Side-chain replacements in a minibinder against a cupin domain

The target was an FdtA/QdtA family cupin domain-containing protein from Betaproteobacteria.

Target sequence: MLSTLDGIAGTTQLPAGVALVSVASCKDARGRLFALEQPSPVPFPPVRTFVIRDVPPGQARGRHAQSCHEFLWLLSGSCVATVHDGRTGATIHLRAEEHALTMAPGVWIGLGDFEHGTVLLVLASKRYSETQSFSEPQPALIAAHTQRS

Starting minibinder, 77 residues: GSYIGYASSDGEKVGDVKIERSGKNKWTLEFVPYTRKYNEVELSFKDVETVEEAVEEAENSLKSFGIDVEITVEEEQ

The predicted pose of the binder on its target:
């Protein structure tokens, strides 16, 4: 389920283009299976998949906004994600398996406080060579991808 | 001000809540769940004058993350 910011009377102050989604699994005598399918839990067609692991203590990752959709899912461990849309931010403590973080293009993200042994899987909607990176949130880009009609 | 308490779902406590004033008309929320059903989150709010408004904003924001709860807090002395 995508959580969207659906402000009424100017009351919702969550970062736009950010959602937490559940990742279902099937467990039996053969172990546990997780599946990442479209449109749920992955709300965009992934083009690039990469893994971040072995992040040293105190080291941050990300600290940028990118021109693609991203889906962040921990296979093990935990980390802390700080996200910002240019107006407001949120801090989300991510743990392995049960939930993933999705982001629209233009959302700024910083990742830190990686637990030892943490493995982060990232799905992205563009090839690396086609992705623009920005040091700050891109509100116009976020708006273009969160208001479809 | 600083306000502490809990969030409830259908009369059952599901997590700890802290709401703090962080500046003029600015507040922060920290939600620490008791179960793996939810994520721990920290949020901030602007243009919010009173704690009653901050509680309402917190409830609305948590609901957007799938955390449909009522918040009960008291001022921390």

All structures and changes in binding described here came from computation, and none was measured.

Where the binder received phenylalanine in place of both Asn39 and Ser61, plus isoleucine in place of Phe45, its predicted affinity fell steeply below that of the parent sequence (the best design so far, here the starting one). No reliable complex emerged. Asn39, in a loop, had hydrogen-bonded to the target's His99 and the backbone of His93, which a phenylalanine side chain cannot do, though any of the replacements could have been responsible.

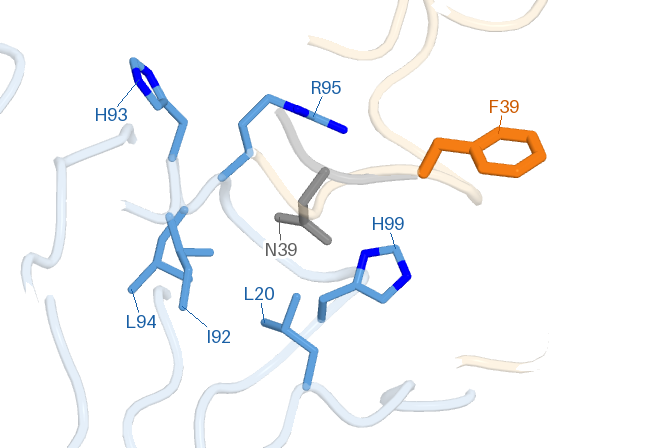
Phenylalanine (orange) in place of Asn39 (gray), overlaid on the parent pose near target Leu20, His93 and His99 (blue). Only one of the repeated predictions is pictured each time, with dashes for its possible hydrogen bonds; the text goes by what most predictions agree on, which may be fewer bonds.

Histidine in place of Arg36, tryptophan in place of Tyr38 and phenylalanine in place of Ser61 greatly weakened the predicted interaction, leaving its geometry uncertain. Arg36 had formed a salt bridge with target Glu98, which the shorter, mostly neutral histidine would struggle to keep. Ser61, on the binder's first helix, had rested against target Leu14, where a ring may not fit.

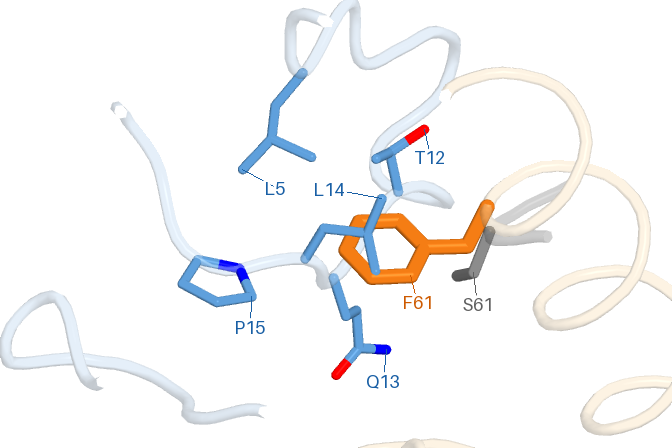
Phenylalanine in place of Ser61, overlaid on the parent pose near target Gln13, Leu14 and Pro15.

For the variant with asparagine in place of both Glu40 and Glu57, and leucine in place of Glu42, computed binding strength shrank sharply. Glu40 and Glu42 had paired backbone to backbone with His93 and Thr91 on a target strand, while Glu57 had touched target Gln13. Other side chains can in principle keep such pairing, but this variant found no dependable placement.

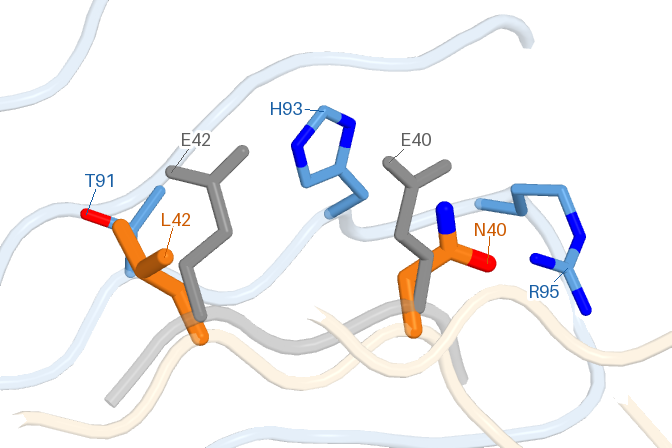
Asparagine in place of Glu40 and leucine in place of Glu42, overlaid on the parent pose near target Thr91 and His93.

With isoleucine in place of Phe45 and tyrosine in place of Phe65, predicted affinity dropped a long way, and the binding position was unresolved. Phe45 had lain against target Gln13, and Phe65 against Leu14 and Leu20. Tyrosine's hydroxyl may have been unwelcome among those leucines, or isoleucine a poor substitute for the flat ring.

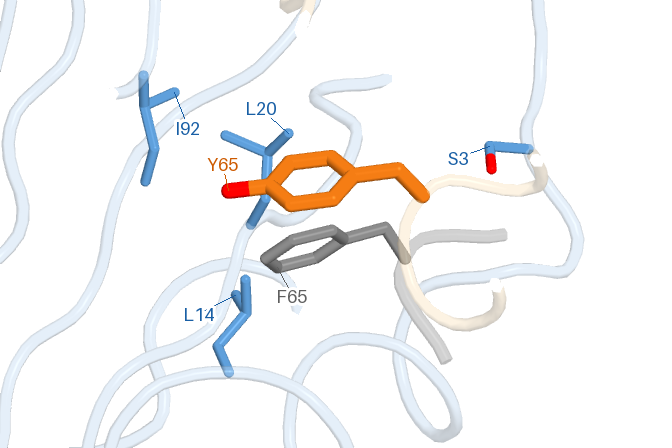
Tyrosine in place of Phe65, near target Leu14, Leu20 and Ile92.

Glutamine in place of Ser44 strengthened the predicted interaction, and this variant became the parent sequence. Both side chains, on the binder's fifth strand, only grazed target Gln13, Thr88 and Gly89, so local contacts did not explain the gain. Farther off, binder Arg36 picked up a hydrogen bond to the backbone of target Ala96.

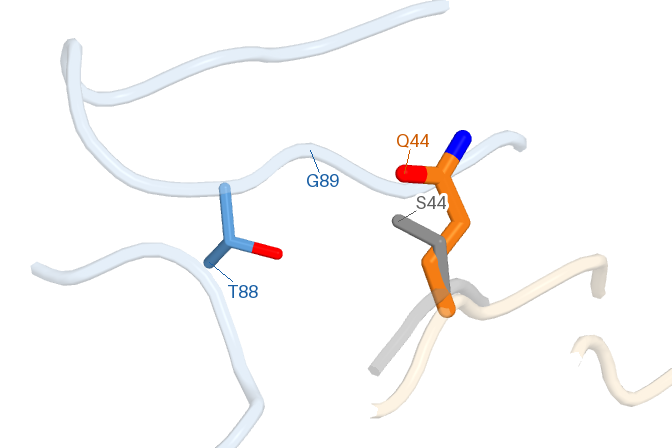
Glutamine in place of Ser44, near target Thr88 and Gly89.

For the variant with phenylalanine in place of Glu40, modelled binding strength declined severely, and no convincing complex formed. Glutamate had lain along target His93 and hydrogen-bonded to it, in addition to their backbone pairing. This replacement came alone, suggesting that a rigid, nonpolar ring suited the site poorly.

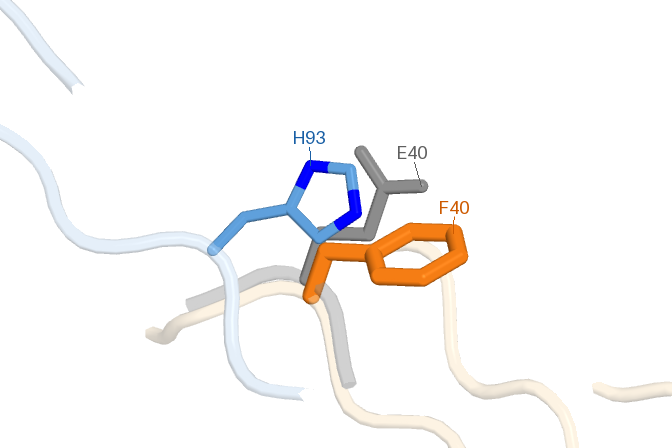
Phenylalanine in place of Glu40, beside target His93.

Where glutamate went in place of Thr35 and leucine in place of Ser61, expected affinity plunged, with no clear docking position. Binder Thr35 had only brushed target Arg95, whereas Ser61 had sat against Leu14. Leucine might seem a natural partner for another leucine, but there may have been too little room.

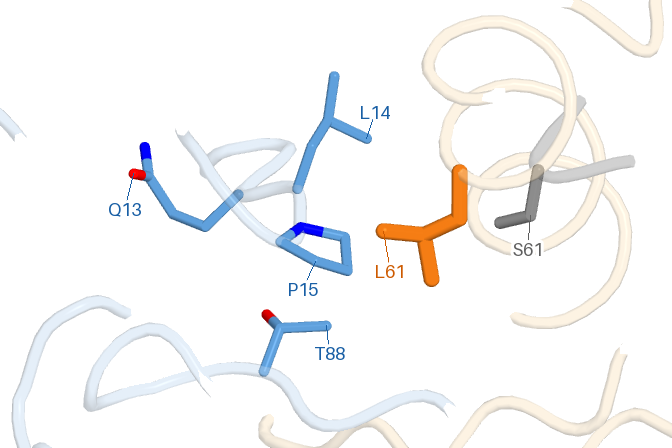
Leucine in place of Ser61, near target Gln13, Leu14 and Pro15.

Isoleucine in place of Val41, histidine in place of Glu57 and alanine in place of Phe65 weakened the computed interaction considerably. The binder shifted, gaining a hydrogen bond from His57 to target Thr12 and a salt bridge from Asp47 to target Arg87. However, Ile41 lost valine's contact with target Ile92, Ala65 scarcely reached the leucines that phenylalanine had covered, and binder Phe45 and Lys46 let go of Gln13. The new contacts apparently could not make up for these losses.

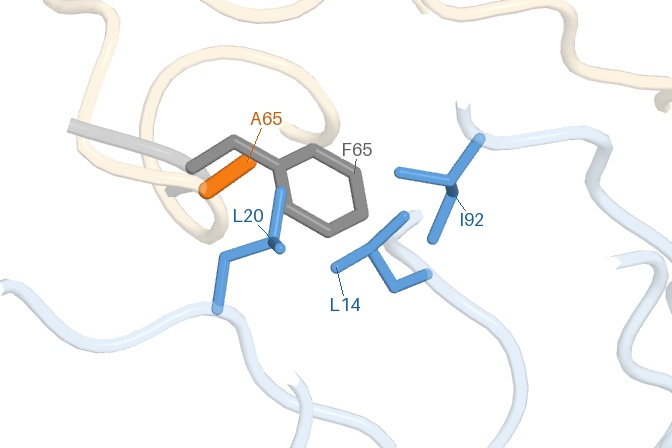
Alanine in place of Phe65, near target Leu14, Leu20 and Ile92.

With aspartate in place of Glu42, histidine in place of Ser61 and arginine in place of Phe65, predicted binding strength shrank drastically, and the complex was poorly defined. Phe65 had covered the target's Leu14, Leu20 and Ile92, an oily patch where burying a charge would probably be costly. The other replacements shortened the side chain facing Thr91 and enlarged the one facing Leu14.

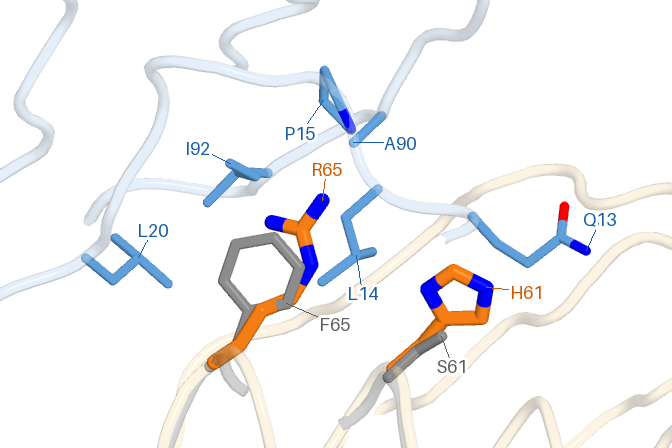
Arginine in place of Phe65 and histidine in place of Ser61, overlaid on the parent pose near target Leu14, Leu20 and Ile92.

Given glutamine in place of Arg36, tyrosine in place of Lys37 and alanine in place of Leu43, the binder lost much of its predicted affinity and had no trustworthy placement. Neutral glutamine could not reproduce the salt bridge to target Glu98, and alanine offered less surface than leucine had to Leu14 and Ala90. Binder Lys37 had made only marginal contact.

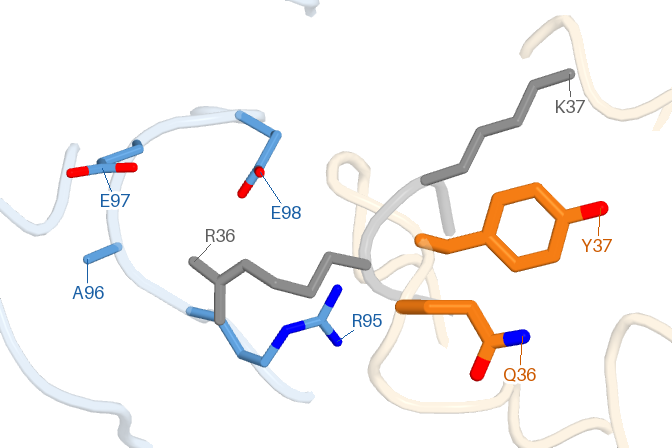
Glutamine in place of Arg36 and tyrosine in place of Lys37, overlaid on the parent pose near target Arg95 and Glu98.

Arginine in place of Glu40, valine in place of Leu43 and leucine in place of Phe65 strengthened the modelled interaction, and all were carried forward. Arg40 kept the backbone pairing and packing with target His93, while Val43 made little contact. The binder moved, and Leu65 met target Val18 and formed a backbone hydrogen bond with Leu20. Binder Gln44 now paired with target Gly89, Glu57 bonded to the backbone of Gln13, and Ser64 took over from Ser61 against Leu14. The smaller side chains may have allowed this new seating, though no single replacement could be credited.

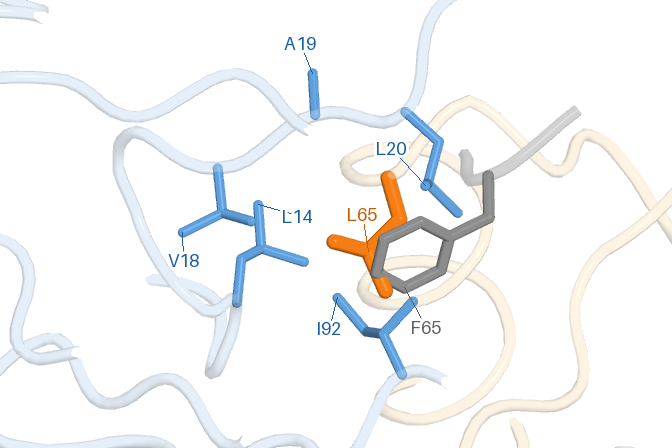
Leucine in place of Phe65, near target Val18, Ala19 and Leu20.

For the variant with aspartate in place of Lys46 and isoleucine in place of Leu65, predicted binding strength grew, making it the parent sequence. Asp46 kept lysine's backbone hydrogen bond to target Gln13. Ile65 retained the bond to Leu20 and traded contact with Val18 for Pro15, Leu20 and Ile92, while binder Glu42 gained a hydrogen bond to target His93. Isoleucine's branching plausibly fitted the hydrophobic patch better, but aspartate may also have contributed.

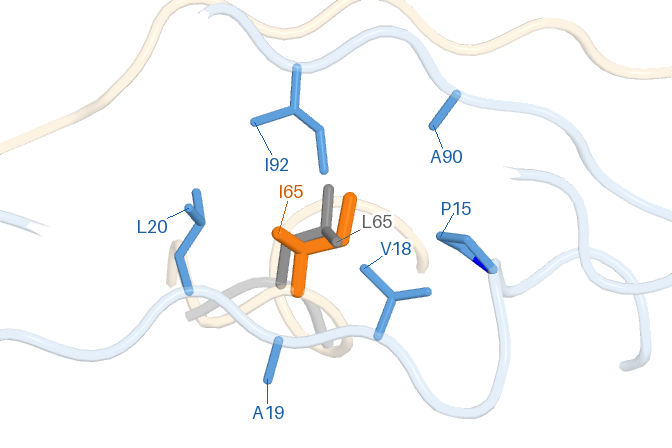
Isoleucine in place of Leu65, near target Pro15, Leu20 and Ile92.

Where methionine stood in place of Arg40, tyrosine in place of Glu42 and alanine in place of Phe45, computed affinity fell heavily, and no position on the target was convincing. These replacements removed both charged side chains beside target His93, along with the ring that had rested on Gln13.

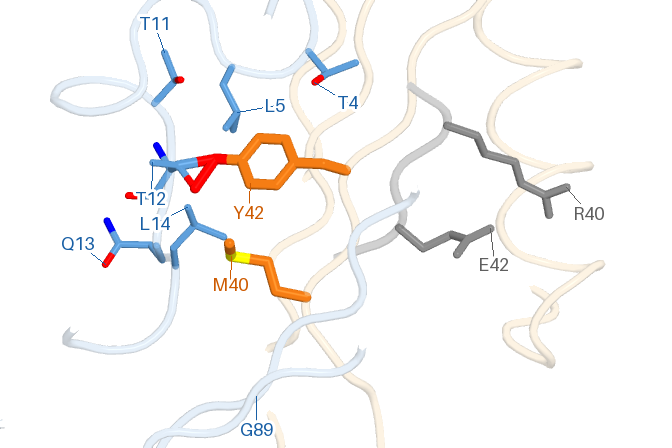
Tyrosine in place of Glu42 and methionine in place of Arg40, shown with target Thr12, Gln13, Leu14 and Gly89.

Histidine in place of Val48 substantially weakened the predicted interaction. This binder loop residue had barely reached target Gln13, and histidine made no consistent contact. Binder Ile65 slid from target Leu20 toward Val18, hinting at an indirect effect, but the contacts did not account for so large a loss.

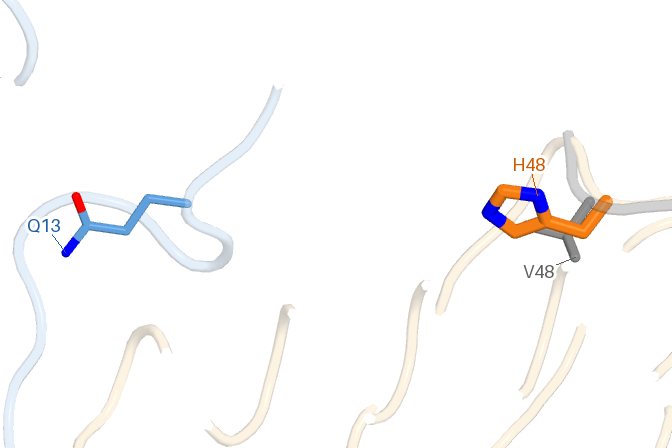
Histidine in place of Val48, near target Gln13.

With valine in place of Glu42, serine in place of Asp46 and leucine in place of Ile65, expected binding strength collapsed, and the arrangement was uncertain. Leucine had worked at position 65 earlier, so suspicion fell more on the other replacements. Valine could not copy glutamate's hydrogen bond to target His93, whereas Asp46 had held Gln13 through its backbone.

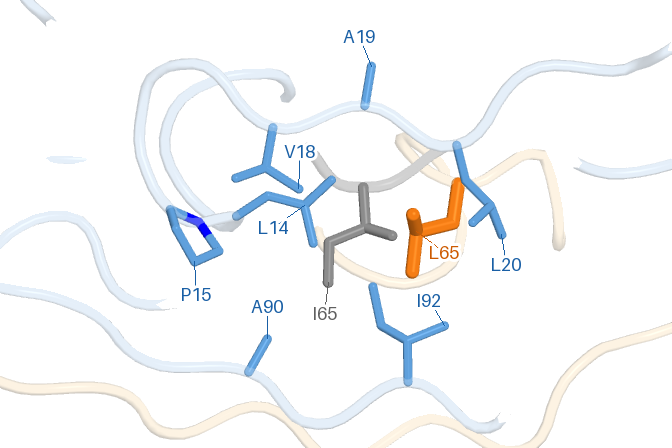
Leucine in place of Ile65, near target Pro15, Leu20 and Ile92.

Aspartate in place of Arg36, tyrosine in place of Lys37 and serine in place of Val41 sent predicted affinity far down, without a credible complex. Aspartate would be expected to repel target Glu98, which arginine had attracted, and serine gave up valine's hydrophobic surface against Ile92.

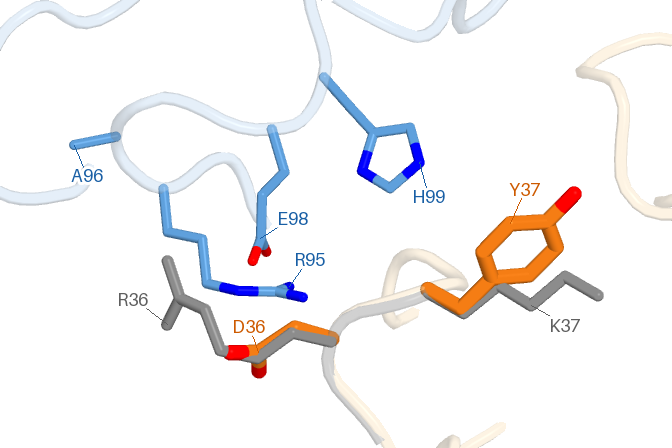
Aspartate in place of Arg36 and tyrosine in place of Lys37, overlaid on the parent pose near target Arg95, Glu98 and His99.

Asparagine in place of Lys37, phenylalanine in place of Asn39 and threonine in place of Glu42 greatly weakened the computed interaction, leaving no settled geometry. All three original residues had hydrogen-bonded to target His93 or His99, lysine through its backbone. Losing the polar side chain of Asn39 or the reach of Glu42 may have undone this network.

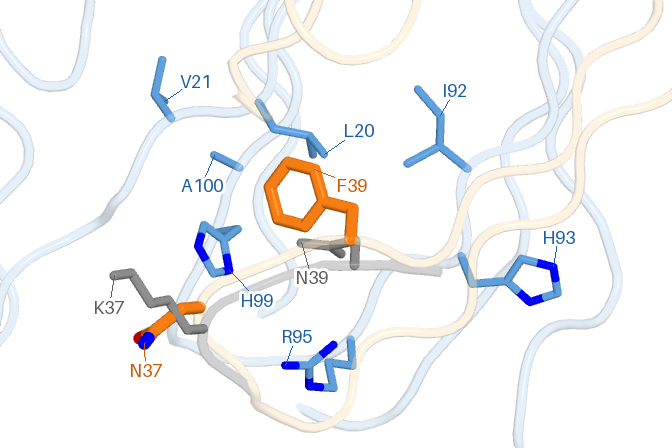
Phenylalanine in place of Asn39 and asparagine in place of Lys37, overlaid on the parent pose near target Leu20, His93 and His99.

The best design carried Arg40, Val43, Gln44, Asp46 and Ile65. It was predicted to bind far better than the starting sequence, with a confidently modelled interface.

Final sequence: GSYIGYASSDGEKVGDVKIERSGKNKWTLEFVPYTRKYNRVEVQFDDVETVEEAVEEAENSLKSIGIDVEITVEEEQ

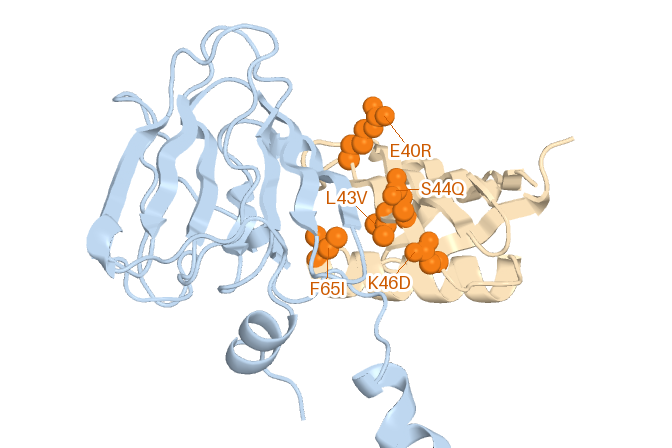
The final complex, with the target pale blue, the binder pale orange and side chains differing from the start as orange spheres.

The predictions favored a binder whose residues 40, 42 and 44 paired backbone to backbone with target His93, Thr91 and Gly89, with long polar side chains at those positions. The binder's loop did best with Arg36 facing target Glu98 and Asn39 bonding to His93 and His99. Binder Val41 and Ile65 supplied branched hydrophobic side chains for target Ile92, with Ile65 also covering Pro15 and Leu20. Around target Gln13 and Leu14, the favored arrangement used binder Phe45, the backbone of Asp46, Glu57, and small serines at 61 and 64.

The clearest things to avoid, each tested alone, were phenylalanine at binder position 40 and histidine at 48. The predictions also disfavored bulk at 61, losing Arg36, Asn39, Glu42 or Phe45, and alanine, tyrosine or arginine at 65, although those replacements always came with others and their individual costs remained uncertain.